# A Helical Minibinder Against an Archaeal AbrB/MazE/SpoVT Protein

The surface covered by the binder consisted of a hydrophobic patch of β-sheet and a long helix whose nonpolar face was bordered by glutamates. It belonged to an archaeal AbrB/MazE/SpoVT family DNA-binding domain-containing protein. All structures and binding effects described here were computed, not measured.

Target sequence: MAELEFYGSATVGERGQIALPASLRRELDINAGDKILIFGKKEWKKWGFMAAKVEVLEKLLQEIEKEIRKLMEGAKNNNKNP

Starting 65-residue binder: DPYARKVGERLADVFDSRATAYGAMADGRSTNGDIMRALEKFQSDTQKARQAVDDYVADERRRAQ

In silico complex, binder last:
Amino acid sequence: MAELEFYGSATVGERGQIALPASLRRELDINAGDKILIFGKKEWKKWGFMAAKVEVLEKLLQEIEKEIRKLMEGAKNNNKNP
Amino acid sequence: DPYARKVGERLADVFDSRATAYGAMADGRSTNGDIMRALEKFQSDTQKARQAVDDYVADERRRAQ
Repeated sequence: MAELEFYGSATVGERGQIALPASLRRELDINAGDKILIFGKKEWKKWGFMAAKVEVLEKLLQEIEKEIRKLMEGAKNNNKNP
Repeated sequence: DPYARKVGERLADVFDSRATAYGAMADGRSTNGDIMRALEKFQSDTQKARQAVDDYVADERRRAQ
């Protein structure tokens, strides 16, 4: 059961800038000087892009690795169980 | 920034391979071999994304010197 969190909105300025909502900055510990990576996929052009703080990406990938281990363990059990 | 671009490309691959793996698991016609191959790709893409992030951080440190 996935749940989205809403942190507010931002209006794009004339030079393409946005101000990150204060609640987002506090929750994710985003401070002046931090780098935010902006990326997307061709498939995502229809509905958006993603933005992520670098150390959040590190933690995300660690959680994904745990997810994969659980999924592979389940698939191996099917292989072992006739 | 070529390092940042690579991070983005590797993350896109991760999300693609994740979707493929979950799709294979949900498809009643997938064999266990199909599922394992999809999960192995998902794992490989995730490892590459991890490396790309590490490379980005290392490059950022050199430039902030």

Binder helix 1 crossed the sheet at target Leu37, Phe39 and Met50, then reached target Glu67 and Leu71. Binder helix 2 ran back along the long helix, from target Met72 to Val54. Each mutant was made from, and compared with, the current lead, initially the starting design.

## The target's long helix and sheet

The swap F42L left predicted binding essentially unchanged. In helix 2, Phe42 had rested against target Ile64 and Ile68, whereas leucine reached only Ile68. The smaller hydrophobic residue seemed tolerable, but was not kept.

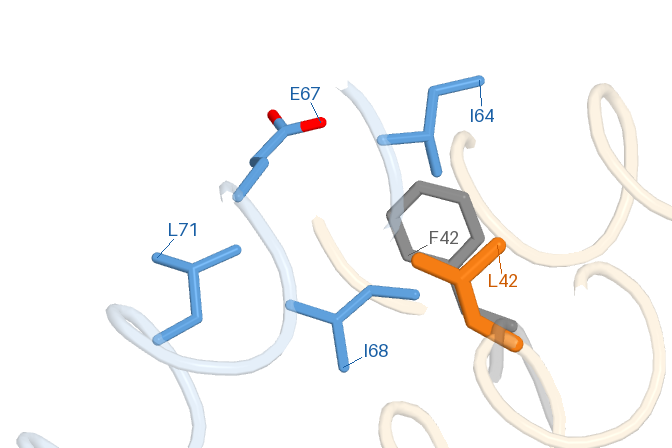
F42L near target Ile64, Glu67, Ile68 and Leu71, with the old side chain gray, the new one orange and target residues blue. These views use one predicted model apiece and draw its polar contacts as dashes; the text goes by what most predictions agree on, which may be fewer bonds.

The mutant G23A/N32D/M36E/E40L ranked lower. Binder Met36 had packed against target Met72, a contact that glutamate gave up, while Leu40 retained its own contact there. Binder positions 23 and 32 had little or no contact. Putting a charge in place of methionine was a plausible, though unisolated, cause.

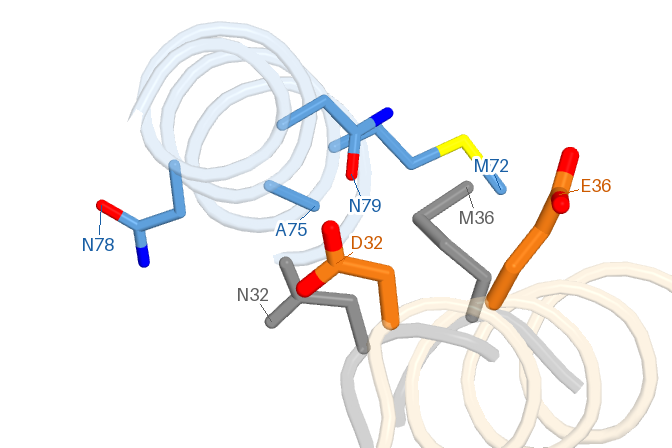
N32D and M36E with target Met72, Ala75, Asn78 and Asn79.

With A4L, predicted binding improved, and this mutant became the current lead. Near the start of helix 1, alanine had only grazed target Leu37; leucine reached Lys35, Leu37 and Val54, probably burying more nonpolar surface. Farther along, binder Ala12 settled against target Gly40 and Trp44, and binder Asp13 formed a salt bridge with target Lys41.

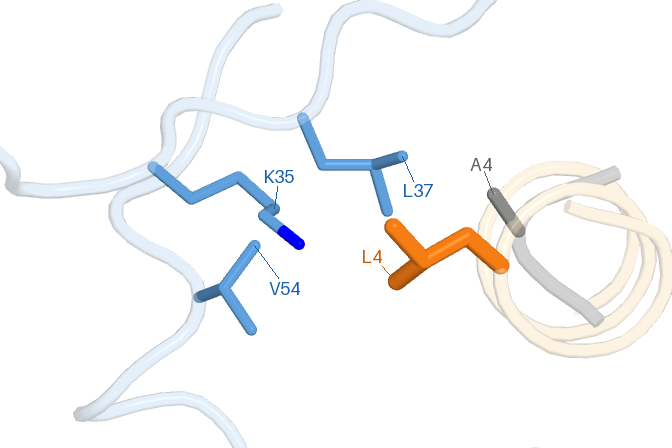
A4L with target Lys35, Leu37 and Val54.

Computed binding held about level after E40Q. Both side chains lay against target Met72, suggesting that this helix 2 contact did not need a charge. The current lead kept its glutamate.

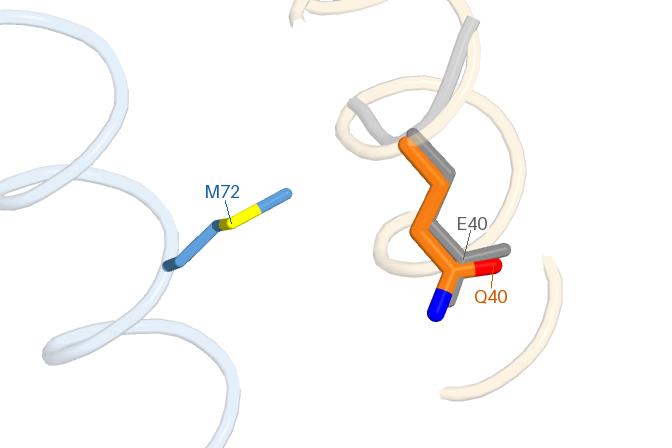
E40Q beside target Met72.

R18L/N32L/F42Q/V53T was predicted to destabilize the complex severely. The mutant could not be placed reliably, so its contacts were unknown. It lacked the arginine that had paired with target Glu67, and had polar groups where binder Phe42 and Val53 had met the hydrophobic face of the target helix. Either change might have contributed.

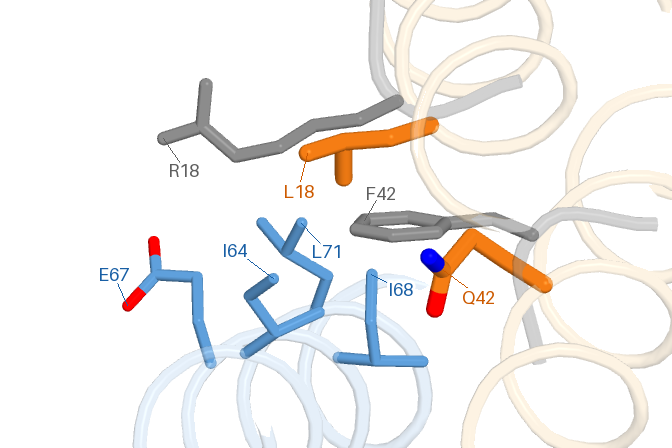
F42Q and R18L with target Ile64, Glu67, Ile68 and Leu71.

## The face of binder helix 1

After L11I, computed binding went down sharply. Isoleucine retained leucine's contacts with target Phe39 and Leu57 and added Leu61. However, binder Ala12 lost target Gly40 and Trp44, and binder Phe15 lost target Phe39. Branching next to the backbone may have altered how the helix sat on the sheet.

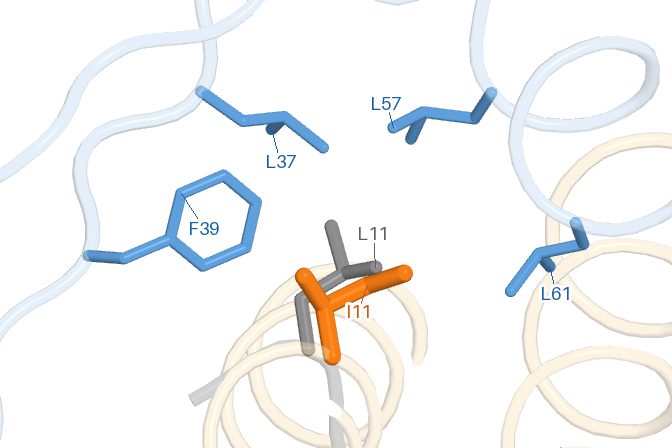
L11I among target Leu37, Phe39, Leu57 and Leu61.

F15Y ranked far lower. Both rings touched target Phe39, Trp44 and Met50, so the contacts did not explain the drop. One possibility was the cost of burying a hydroxyl without a hydrogen-bond partner.

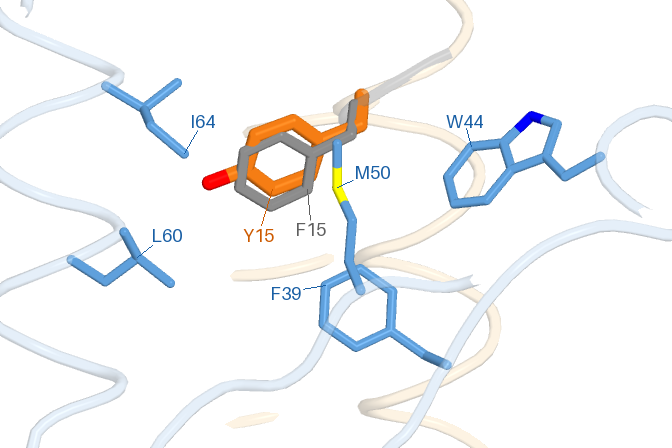
F15Y with target Phe39, Trp44, Met50, Leu60 and Ile64.

Predicted binding was greatly reduced in R18K/Y22F/N32S/E40K. Target Glu67 lost both its salt bridge to binder Arg18 and its hydrogen bond to binder Tyr22. Binder Phe22 still met target Leu71, binder Lys40 still met target Met72, and binder Ser32 made no lasting contact. Leaving the glutamate unpaired was a likely cost, although the swaps were not separated.

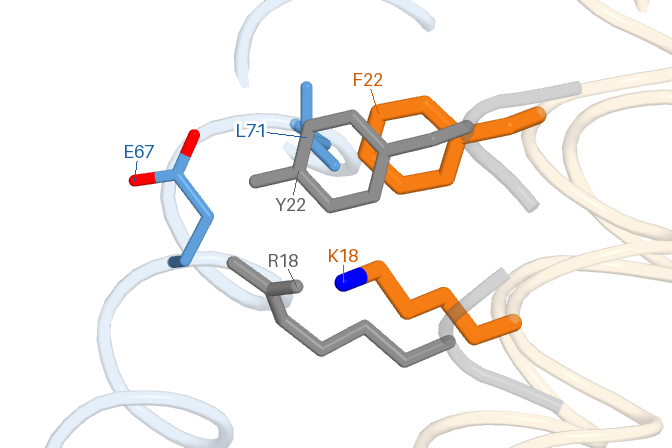
Y22F and R18K with target Glu67 and Leu71.

L4F was markedly inferior by the score. Of leucine's three target partners, phenylalanine kept only Leu37, and the contacts that binder Ala12 and Asp13 had gained with A4L disappeared. The site apparently needed more reach than alanine offered, yet accommodated a rigid ring poorly.

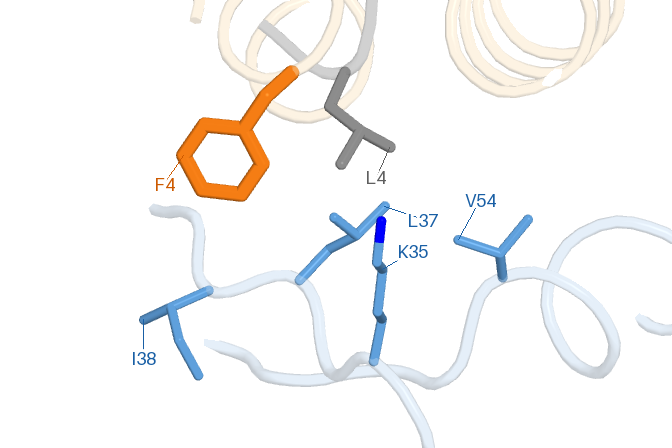
L4F with target Lys35, Leu37, Ile38 and Val54.

## The interface across both binder helices

F15M/M25W/T46Y/Y56V ranked much lower. Binder Tyr46 added target Leu61 and Glu65 to threonine's contacts, but binder Met15 lost target Phe39, and binder Val56 lost target Val54. At binder position 25, tryptophan met target Gly74 and Ala75 instead of Leu71. Losses at both ends may have outweighed the added packing in the middle.

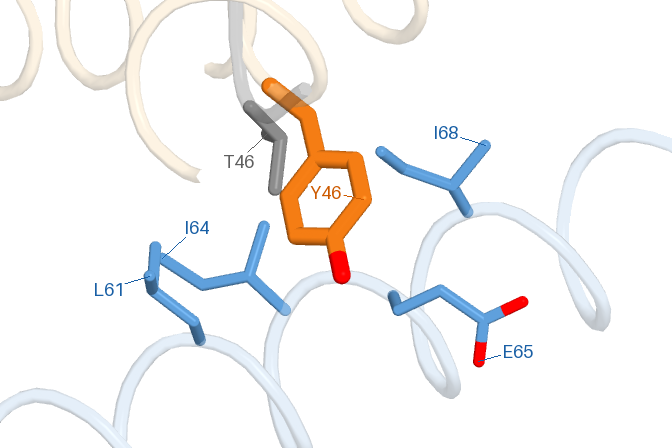
T46Y with target Leu61, Ile64, Glu65 and Ile68.

For L4A/A24V/N32Q/F42W, computed binding went down. Binder Trp42 added contact with target Glu67, and binder Gln32 hydrogen-bonded to the backbone of target Ala75, while binder Val24 made no consistent contact. Restoring Ala4, however, undid the earlier gains along helix 1, which probably accounted for some of the decline.

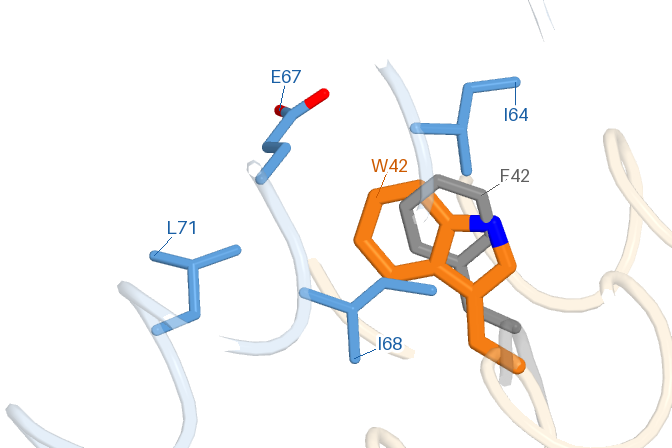
F42W with target Ile64, Glu67, Ile68 and Leu71.

The combination L4I/F15E/I35F/R50K was predicted to destabilize the complex strongly. Binder Ile4 only brushed target Leu37, and binder Glu15 left the target's Phe39, Trp44 and Met50 cluster to pair with Lys41. In helix 2, Phe35 packed against target Ala75 and Lys50 preserved the salt bridge to target Glu65. The damage therefore seemed to lie in the lost hydrophobic cover over the sheet.

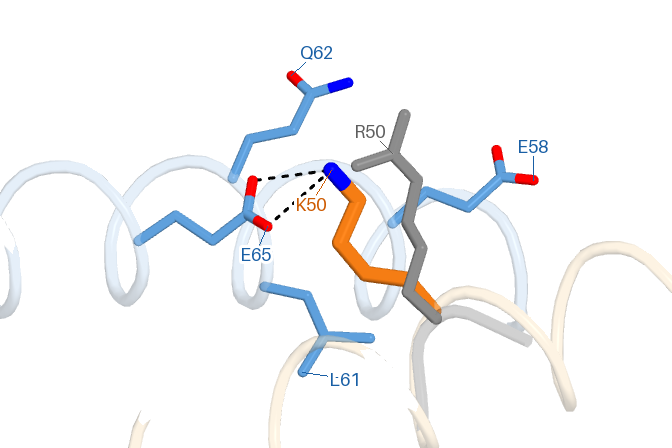
R50K with target Glu58, Leu61, Gln62 and Glu65.

D1S/F42W/Q51S/V53Y ranked higher and became the current lead, with Leu4 carried along. Binder Trp42 kept target Ile64 and Ile68 and added Glu67 and Leu71. Binder Tyr53 kept valine's contacts with target Leu57 and Leu61 and added Glu58, which also gained a salt bridge from binder Arg50. Neither serine engaged the target. The larger aromatic side chains plausibly covered the helix better, but neither could be credited alone.

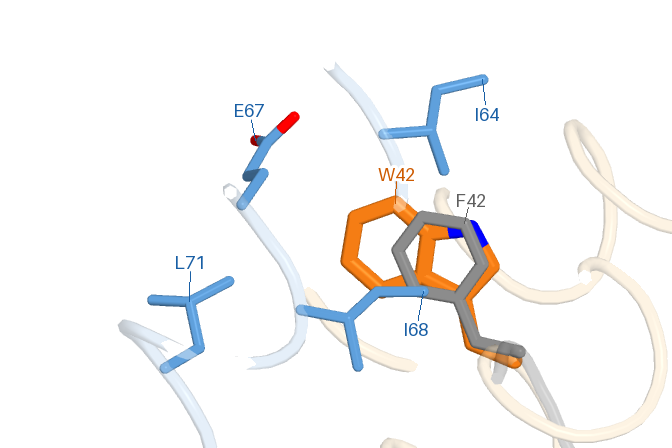
F42W beside target Ile64, Glu67, Ile68 and Leu71.

## Binder helix 2 along the target helix

M25Q/N32E/Q43F/R50E greatly reduced predicted binding. Binder Arg50 had bridged target Glu58 and Glu65; its replacement brought a like charge close to Glu65, a probable penalty. Other changes could have contributed: binder Glu32 lost asparagine's hydrogen bond to target Asn79, binder Gln25 scarcely reached target Leu71, and binder Phe43 traded target Met72 for Glu65 and Arg69.

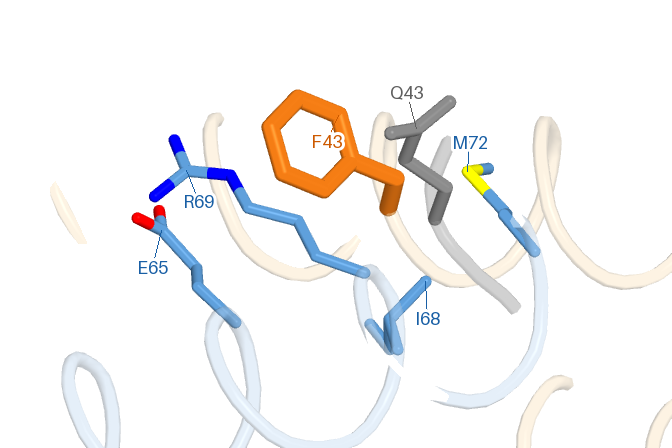
Q43F with target Glu65, Ile68, Arg69 and Met72.

Computed binding fell steeply with Y53D. Aspartate only skimmed target Leu57, Glu58 and Leu61, all of which tyrosine had covered. A short, negative side chain was presumably a poor match for two leucines and a glutamate.

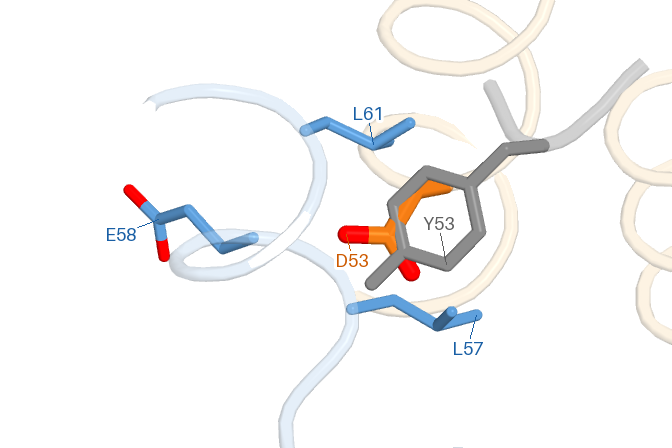
Y53D with target Leu57, Glu58 and Leu61.

By the score, L11F/D16E/A49Q/Y53F was far inferior. Binder Glu16 kept the salt bridge to target Lys41 but lost aspartate's hydrogen bond to target Trp44. Binder Phe11 added target Leu60, while binder Ala12 parted from target Gly40 and Trp44. Target Leu61 gained binder Gln49 but lost the ring at position 53. As with L11I, helix 1 may have been unsettled, though no single swap could be blamed.

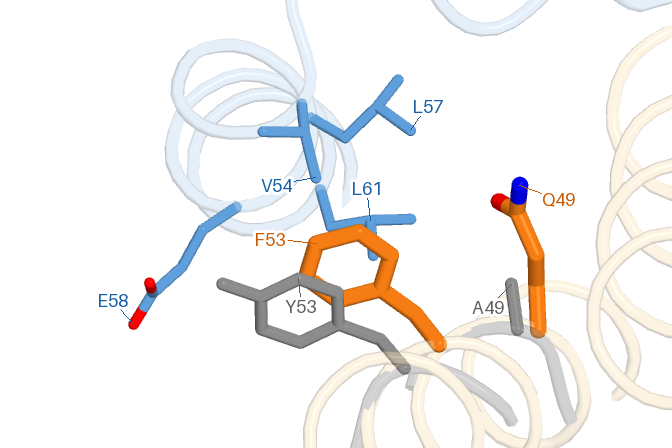
Y53F and A49Q with target Val54, Leu57, Glu58 and Leu61.

L39N/Q43M/A49P/Y53L ranked far below the current lead, and no dependable model of its complex emerged. Proline may have disrupted helix 2, and asparagine was probably a poor substitute for binder Leu39, which had lain against target Leu71 and Met72.

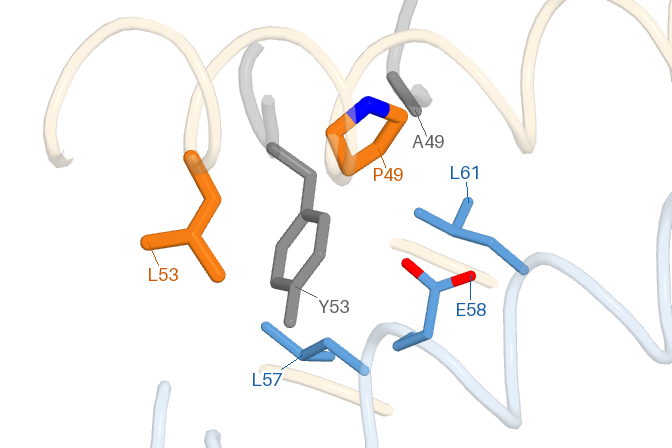
Y53L and A49P, with the mutant laid onto the earlier design's pose, beside target Leu57, Glu58 and Leu61.

## The whole interface

The best design overall was D1S/A4L/F42W/Q51S/V53Y. It ranked far higher than the starting design, and its interface was predicted with confidence.

Final sequence: SPYLRKVGERLADVFDSRATAYGAMADGRSTNGDIMRALEKWQSDTQKARSAYDDYVADERRRAQ

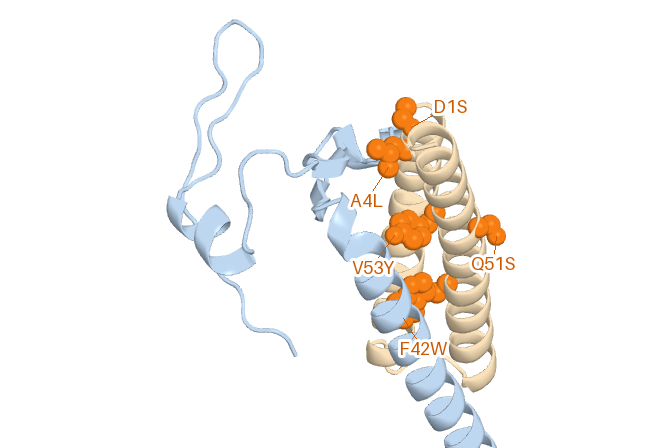
The final complex, with the target pale blue, the binder pale orange and side chains that differ from the start as orange spheres.

Over the sheet, the predictions favored closely fitted hydrophobic residues: leucine at binder positions 4 and 11, and phenylalanine at 15. Along the target helix, they favored binder Trp42 and Tyr53, introduced together. Evidence from combined swaps also supported keeping binder Met36 and Leu39 nonpolar and retaining the polar partners: binder Asp16 for target Lys41 and Trp44, binder Arg18 and Tyr22 for target Glu67, and binder Arg50 for target Glu58 and Glu65. Binder position 40 accepted either glutamate or glutamine.

The predictions most clearly disfavored phenylalanine at binder position 4, isoleucine at 11, tyrosine at 15 and aspartate at 53. Less directly, they argued against polar replacements on the hydrophobic face, new acidic residues opposite the target's glutamates, and proline within helix 2.